Changes to a minibinder against a Rhodanobacter antitoxin-domain protein

The target is the antitoxin Xre/MbcA/ParS-like toxin-binding domain-containing protein from an unclassified Rhodanobacter.

Target sequence: MNNSMSRLSSTPLRAHGSYPAIQCAATAAVLRWAARIDADDAHALNWFRTVQIHELGNKTAAELVRDGAHDEVIRFLEEIIAGCRG

Starting binder, the first baseline: QSAVDEADMLLRQLVEALENADDRSIVRLLKEIVGSKDPYLQQFFEENGDALLNVFLVDPKDKKKKRRAFRRLKEAAEENIRLLAEEREIQAQ

Structure prediction before any mutation:
């Protein structure tokens, strides 16, 4: 019996365990968009954790991800990128 | 390279980055893990999502909480490296 493989490929974490994974995916998506403005990943992560976004209720991107609102953060970043083009 | 070998290599890089508090490498590796098609890395992040999220979201001013978050994710990665070594032995039969 392949116990090690079974544990590595265990059943889906749908109920409560999958929510942190969803937020991790949302976080990665936001950081990938932020990298288009600032390629320094450490700066982007610091921004993600600490900088309040006035246009989005003075919440940080991290707070918005926890609220399930990562799409609003991405839209905000898209607007910045579009403004850079003029 | 097998999926086992690719997952092992990336998790070992993550362990080293966490040990050294190398934030740039940690961010890069976390993005690679979350975006990976490797089934072993997908399972790692599905099962350890809270540990991953804590490292993403930790307040950098709270150094004790940061060290704890890094330690917990490092321990999860080390456990999965052990499991991958067992999987590699099974595949080598």
């Amino acid at each position: 019996m392949n116990n090690s493989m079974s544990r590595l490929s265990s059943t889906p974490l749908r109920a409560h365990g999958s929510y942190p994974a969803i937020q991790c995916a949302a976080t990665a998506a936001v950081l990938r968009w932020a990298a288009r403005i600032d390629a320094d990943d450490a700066h982007a992560l610091n921004w993600f954790r600490t900088v309040q976004i006035h246009e989005l209720g003075n919440k940080t991107a991290a707070e918005l991800v926890r609220d399930g609102a990562h799409d609003e953060v991405i839209r905000f970043l898209e607007e910045i990128i579009a403004g850079c083009r003029g | 390279q097998s999926a086992v070998d690719e997952a092992d290599m990336l998790l070992r890089q993550l362990v080293e980055a966490l040990e050294n508090a190398d934030d740039r490498s940690i961010v890069r590796l976390l993005k690679e893990i979350v975006g990976s098609k490797d089934p072993y890395l997908q399972q790692f992040f599905e099962e350890n999502g809270d540990a991953l999220l804590n490292v993403f979201l930790v307040d950098p001013k709270d150094k004790k909480k940061k060290r704890r978050a890094f330690r917990r994710l490092k321990e999860a990665a080390e456990e999965n490296i052990r499991l991958l070594a067992e999987e590699r032995e099974i595949q080598a039969q």

Nothing here was measured: all structures and effects on binding are a model's predictions.

What does changing the binder's D to L at position 23 do?

Result: The mutant comes out far ahead in the prediction and becomes the baseline. D23 has no lasting contact with the target, whereas L23 rests against target A42 and L45. Covering this nonpolar patch probably explains the gain, which comes even though binder L57 loses its contacts.

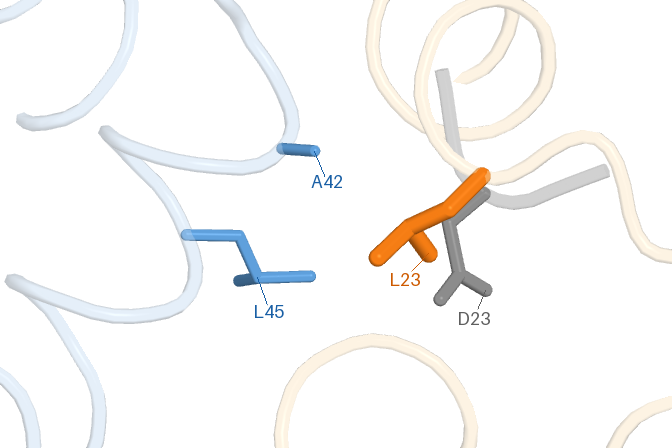
D to L at position 23 beside target A42 and L45, with the old side chain gray, the new one orange and target residues blue. Here and below, any dashes link polar atoms that lie close in one sampled model; the text counts only contacts that most of the models share.

What about F to D at position 56 with E to L at position 87?

Result: The pair is computed to be very unfavorable, and the binder cannot be reliably placed. Binder F56 lies against target C24, T27 and L31, while E87 has no regular partner. Putting a charge on that largely nonpolar surface is the likelier cause, though neither change is tested alone.

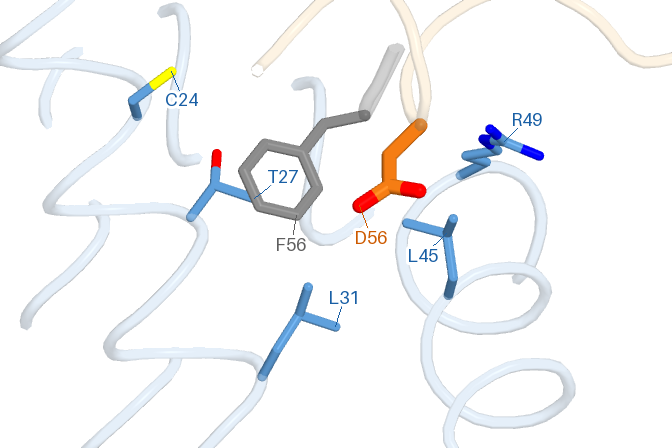
F to D at position 56, laid onto the baseline pose, with target C24, T27, L31, L45 and R49.

How do E to D at position 46 and L to F at position 53 fare?

Result: They come out far behind in the prediction, with no trustworthy bound arrangement. Binder E46 only grazes the target, but L53 fits against target P20, Q23 and C24. A rigid ring may not fit there, and aspartate may also weaken the binder's third helix.

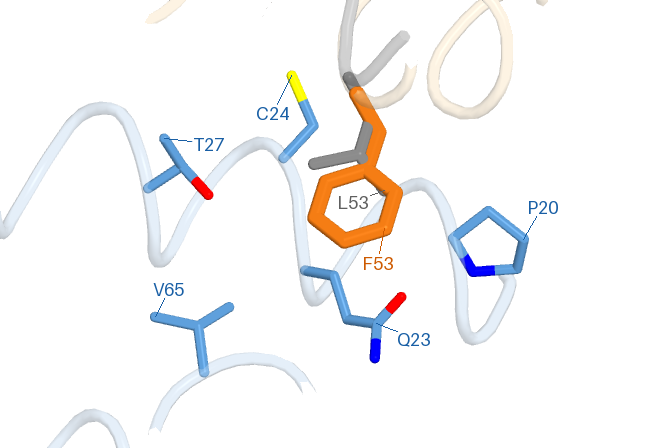
L to F at position 53, with target P20, Q23, C24, T27 and V65.

What follows from V to I at position 55?

Result: This change is computed to be strongly unfavorable. Either residue makes a backbone hydrogen bond to target R49, while elsewhere binder K31 loses contact with target L31. The contacts do not explain so large an effect.

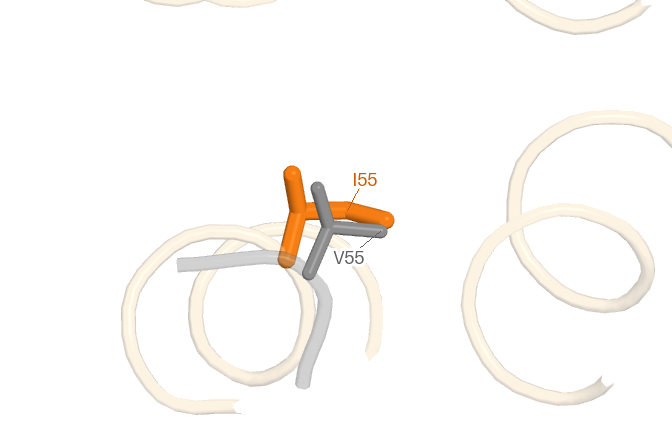
V to I at position 55, with no target residue near enough to draw.

And V to Q at position 58?

Result: The mutant falls behind in the prediction. Both versions of this loop residue only brush target R49. Binder F56 loses its backbone hydrogen bond to that arginine, which may outweigh binder L57 regaining target F48 and A62.

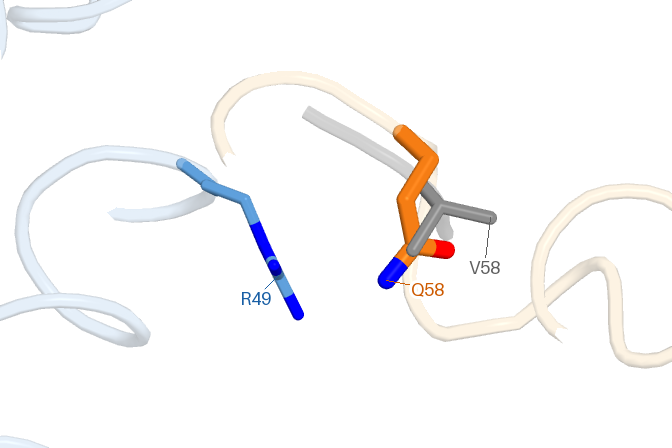
V to Q at position 58, beside target R49.

What happens with L to V at position 23 and R to K at position 24?

Result: Together they are computed to be unfavorable. Binder V23 reaches target A42 but not L45, and binder K24 keeps the salt bridge to target D40 without arginine's packing against D40 and A42. Either loss of coverage could be responsible.

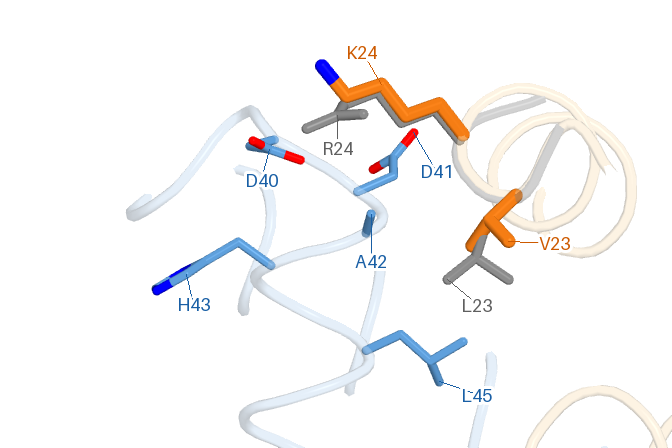
L to V at position 23 and R to K at position 24, with target D40, A42 and L45.

How does the binder take K to Y at position 31 with D to F at position 50?

Result: It comes out far behind in the prediction, and its placement becomes uncertain. In the baseline, binder K31 touches target L31, makes a backbone hydrogen bond to target R32 and forms a salt bridge with target D41. Tyrosine cannot supply that charge, a plausible cost, but the new ring at position 50, beside target P20, may also contribute.

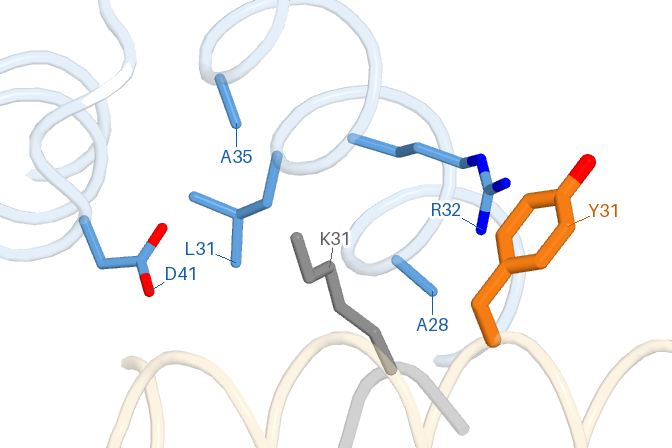
K to Y at position 31, with target A28, L31, R32, A35 and D41.

What about E to T at position 46 with G to Y at position 49?

Result: The combination is computed to be highly unfavorable and yields no convincing complex. Binder G49 skims target P20, A21 and C24, where tyrosine may be too large. Threonine, a poorer helix former than glutamate, could share the blame.

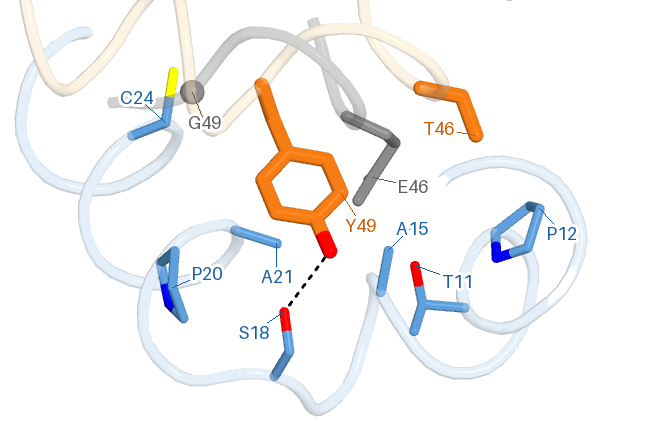
E to T at position 46 and G to Y at position 49, with target S18, P20, A21 and C24.

What do D to Q at position 50 and K to E at position 66 do?

Result: This mutant comes out ahead in the prediction, and both changes join the baseline. Binder Q50 keeps the contact with target P20. In the fourth helix, where K66 has no steady partner, E66 forms a salt bridge with target R49. That charge pairing is a plausible reason, although its share is not isolated.

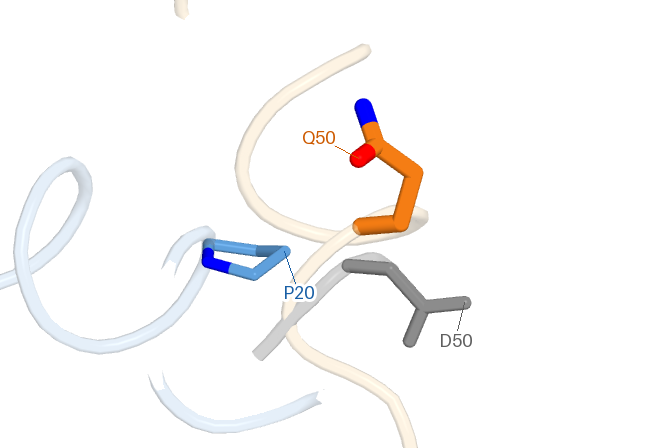
D to Q at position 50, beside target P20.

How do F to R at position 56 and P to E at position 60 compare with that baseline?

Result: They land far behind in the prediction, without a dependable pose. Charged residues replace both the ring lying on target C24, T27 and L31 and the loop proline lying on target R49 and T50. Mutants with either charge at position 56 fare badly, suggesting a need for a nonpolar group, though each carries a second change.

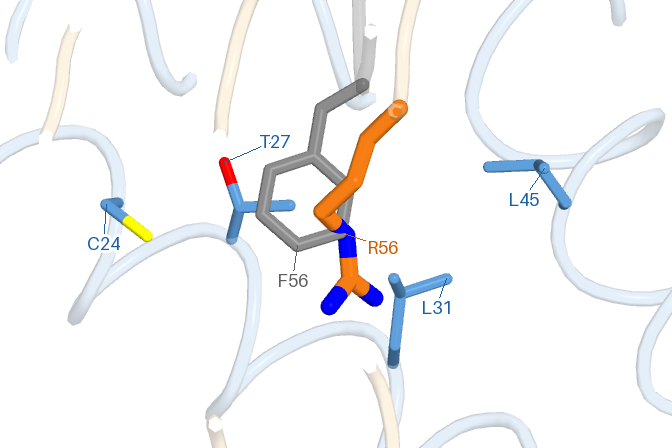
F to R at position 56, with target C24, T27, L31 and L45.

What is the effect of E to P at position 46?

Result: It is computed to be unfavorable. Both residues make only glancing contact with target A21, so the cost may lie within the binder's third helix, where proline cannot donate a backbone hydrogen bond.

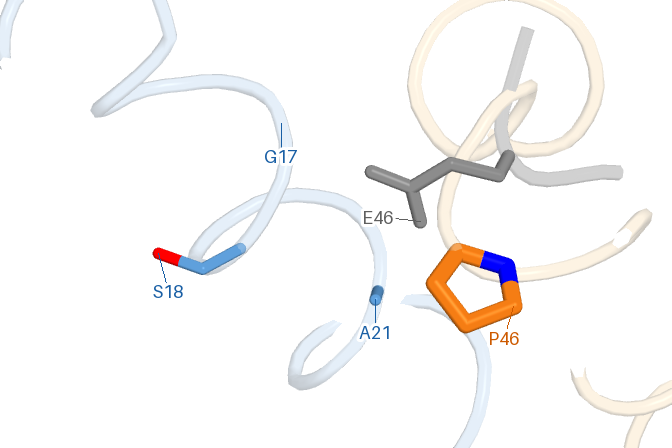
E to P at position 46, with target G17, S18 and A21.

And R to Y at position 24 with V to K at position 58?

Result: The mutant comes out far behind in the prediction. Binder Y24 touches target D40 but loses the salt bridge. Binder K58 keeps the backbone hydrogen bond to target R49 while bringing a like charge near it. Either electrostatic effect might hurt.

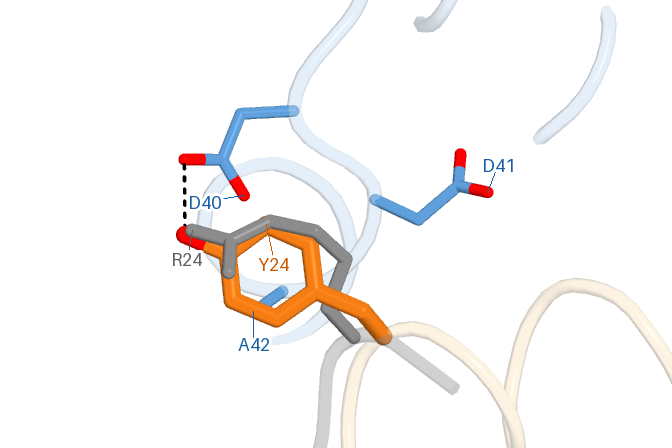
R to Y at position 24, with target D40, D41 and A42.

What comes of V to T at position 27 and L to F at position 57?

Result: The pair is computed to be favorable and is carried forward. Binder L57 touches target F48 and A62, and F57 extends this to V65 and R66. Binder T27 keeps target D41 but loses L45 in this model, and binder V55 loses its hydrogen bond to target R49. The ring's wider reach may drive the gain, though the changes are not separated.

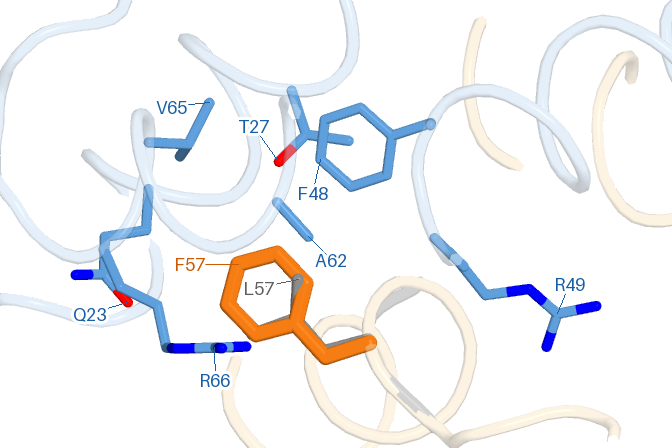
L to F at position 57, with target F48, A62, V65 and R66.

What happens with Q to M at position 1 and F to V at position 45?

Result: The mutant moves ahead in the prediction and becomes the baseline. Position 1 has no persistent target contact either way. Binder V45 keeps target A21 and gives up C24, which binder L52 now meets. Binder V55 regains its hydrogen bond, while binder V34 loses target A25. The smaller residue may let the third helix settle better, but a role for M1 cannot be excluded.

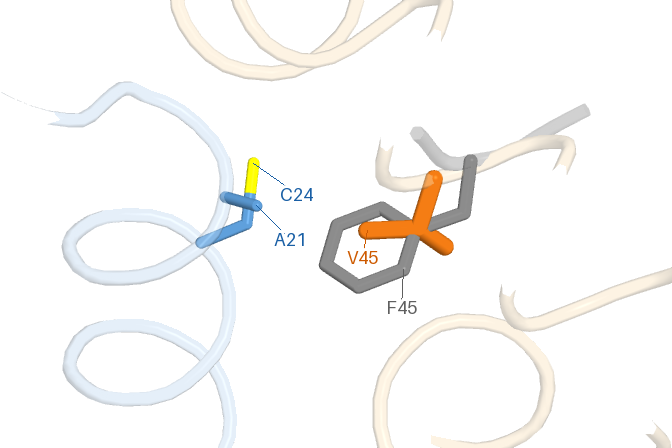
F to V at position 45, with target A21 and C24.

How does F to M at position 57 fare?

Result: It comes out about level in the prediction, so F57 stays. Methionine keeps target F48 and R66 and trades A62 for V65, suggesting that a long nonpolar chain can stand in for the ring.

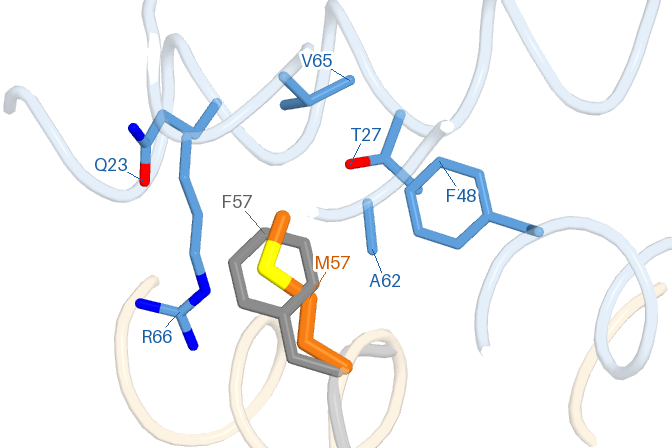
F to M at position 57, with target F48, A62, V65 and R66.

What about R to W at position 28?

Result: The change is computed to be roughly neutral and is not kept. Both residues hardly reach target D41, which probably explains why such different chemistry matters so little.

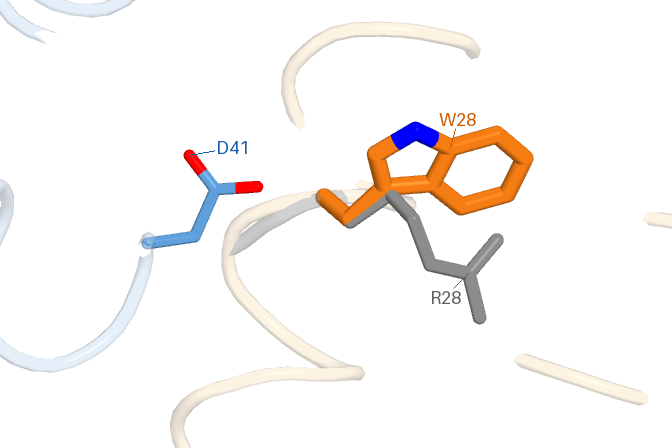
R to W at position 28 beside target D41, with the old binder laid onto the new pose.

What does V to I at position 34 do?

Result: The prediction is about even, and V34 remains. Both side chains sit against target C24 and A28, so the extra carbon finds no new partner. Binder F56 loses target C24 and binder V58 its hydrogen bond to target R49, at no evident net cost.

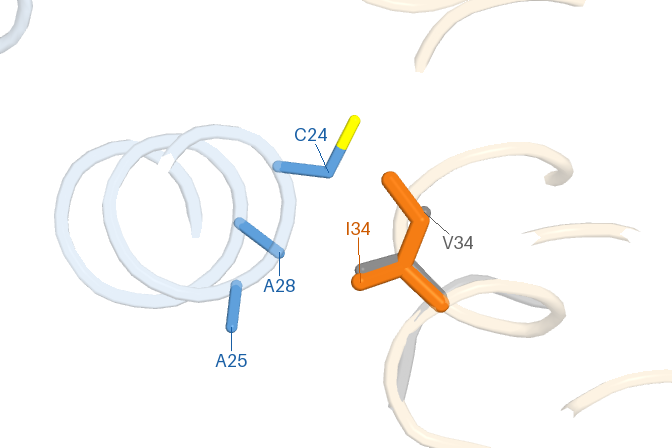
V to I at position 34, with target C24, A25 and A28.

And G to I at position 49?

Result: This is computed to be about neutral, and the baseline keeps G49. Isoleucine presses against target P20, A21 and C24, a surface glycine scarcely reaches. Binder V34 gains a backbone hydrogen bond to target R32 and binder F57 meets target Q23, but binder V55 and F56 lose target R49 and C24, respectively. The gains and losses may cancel.

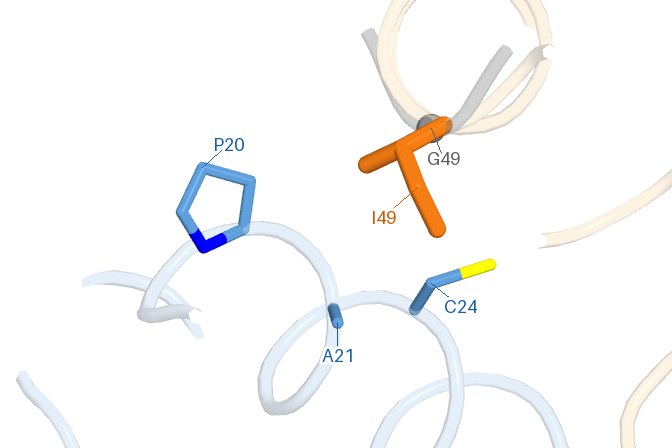
G to I at position 49, with target P20, A21 and C24.

The best design overall comes out far ahead of the start in the prediction, with a confidently modelled interface. Its new residues are M1, L23, T27, V45, Q50, F57 and E66.

Final sequence: MSAVDEADMLLRQLVEALENADLRSITRLLKEIVGSKDPYLQQFVEENGQALLNVFFVDPKDKKKERRAFRRLKEAAEENIRLLAEEREIQAQ

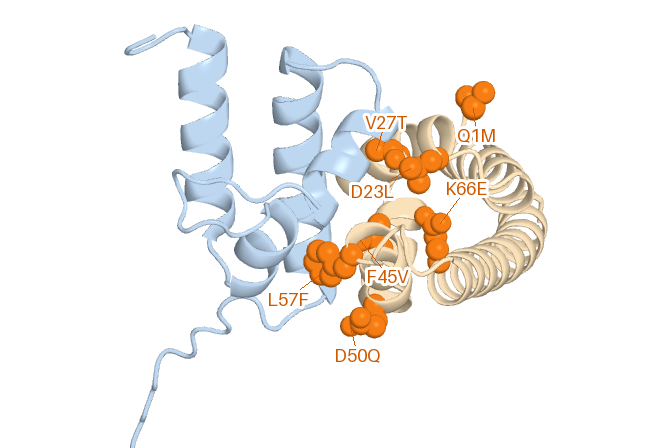
The final complex, with the target pale blue, the binder pale orange and side chains that differ from the start as orange spheres.

What does this target want from a binder?

The predictions favor nonpolar coverage: leucine at binder position 23 for target A42 and L45, and phenylalanine or methionine at 57 for the patch around target F48. Paired changes suggest keeping binder L53 and F56 on the surface around target C24, with a modest side chain at 45. Valine or isoleucine serves at 34.

They also favor designs with complementary charges, pairing binder R24, K31 and E66 with target D40, D41 and R49, respectively. Target R49 further makes backbone hydrogen bonds with binder V55, F56 and V58 and lies against binder P60.

In the binder, the predictions argue against proline at 46, isoleucine at 55 and glutamine at 58. Less certainly, since the evidence comes from paired changes, they discourage charge at 56 and aromatic rings at 24, 31, 49 and 53.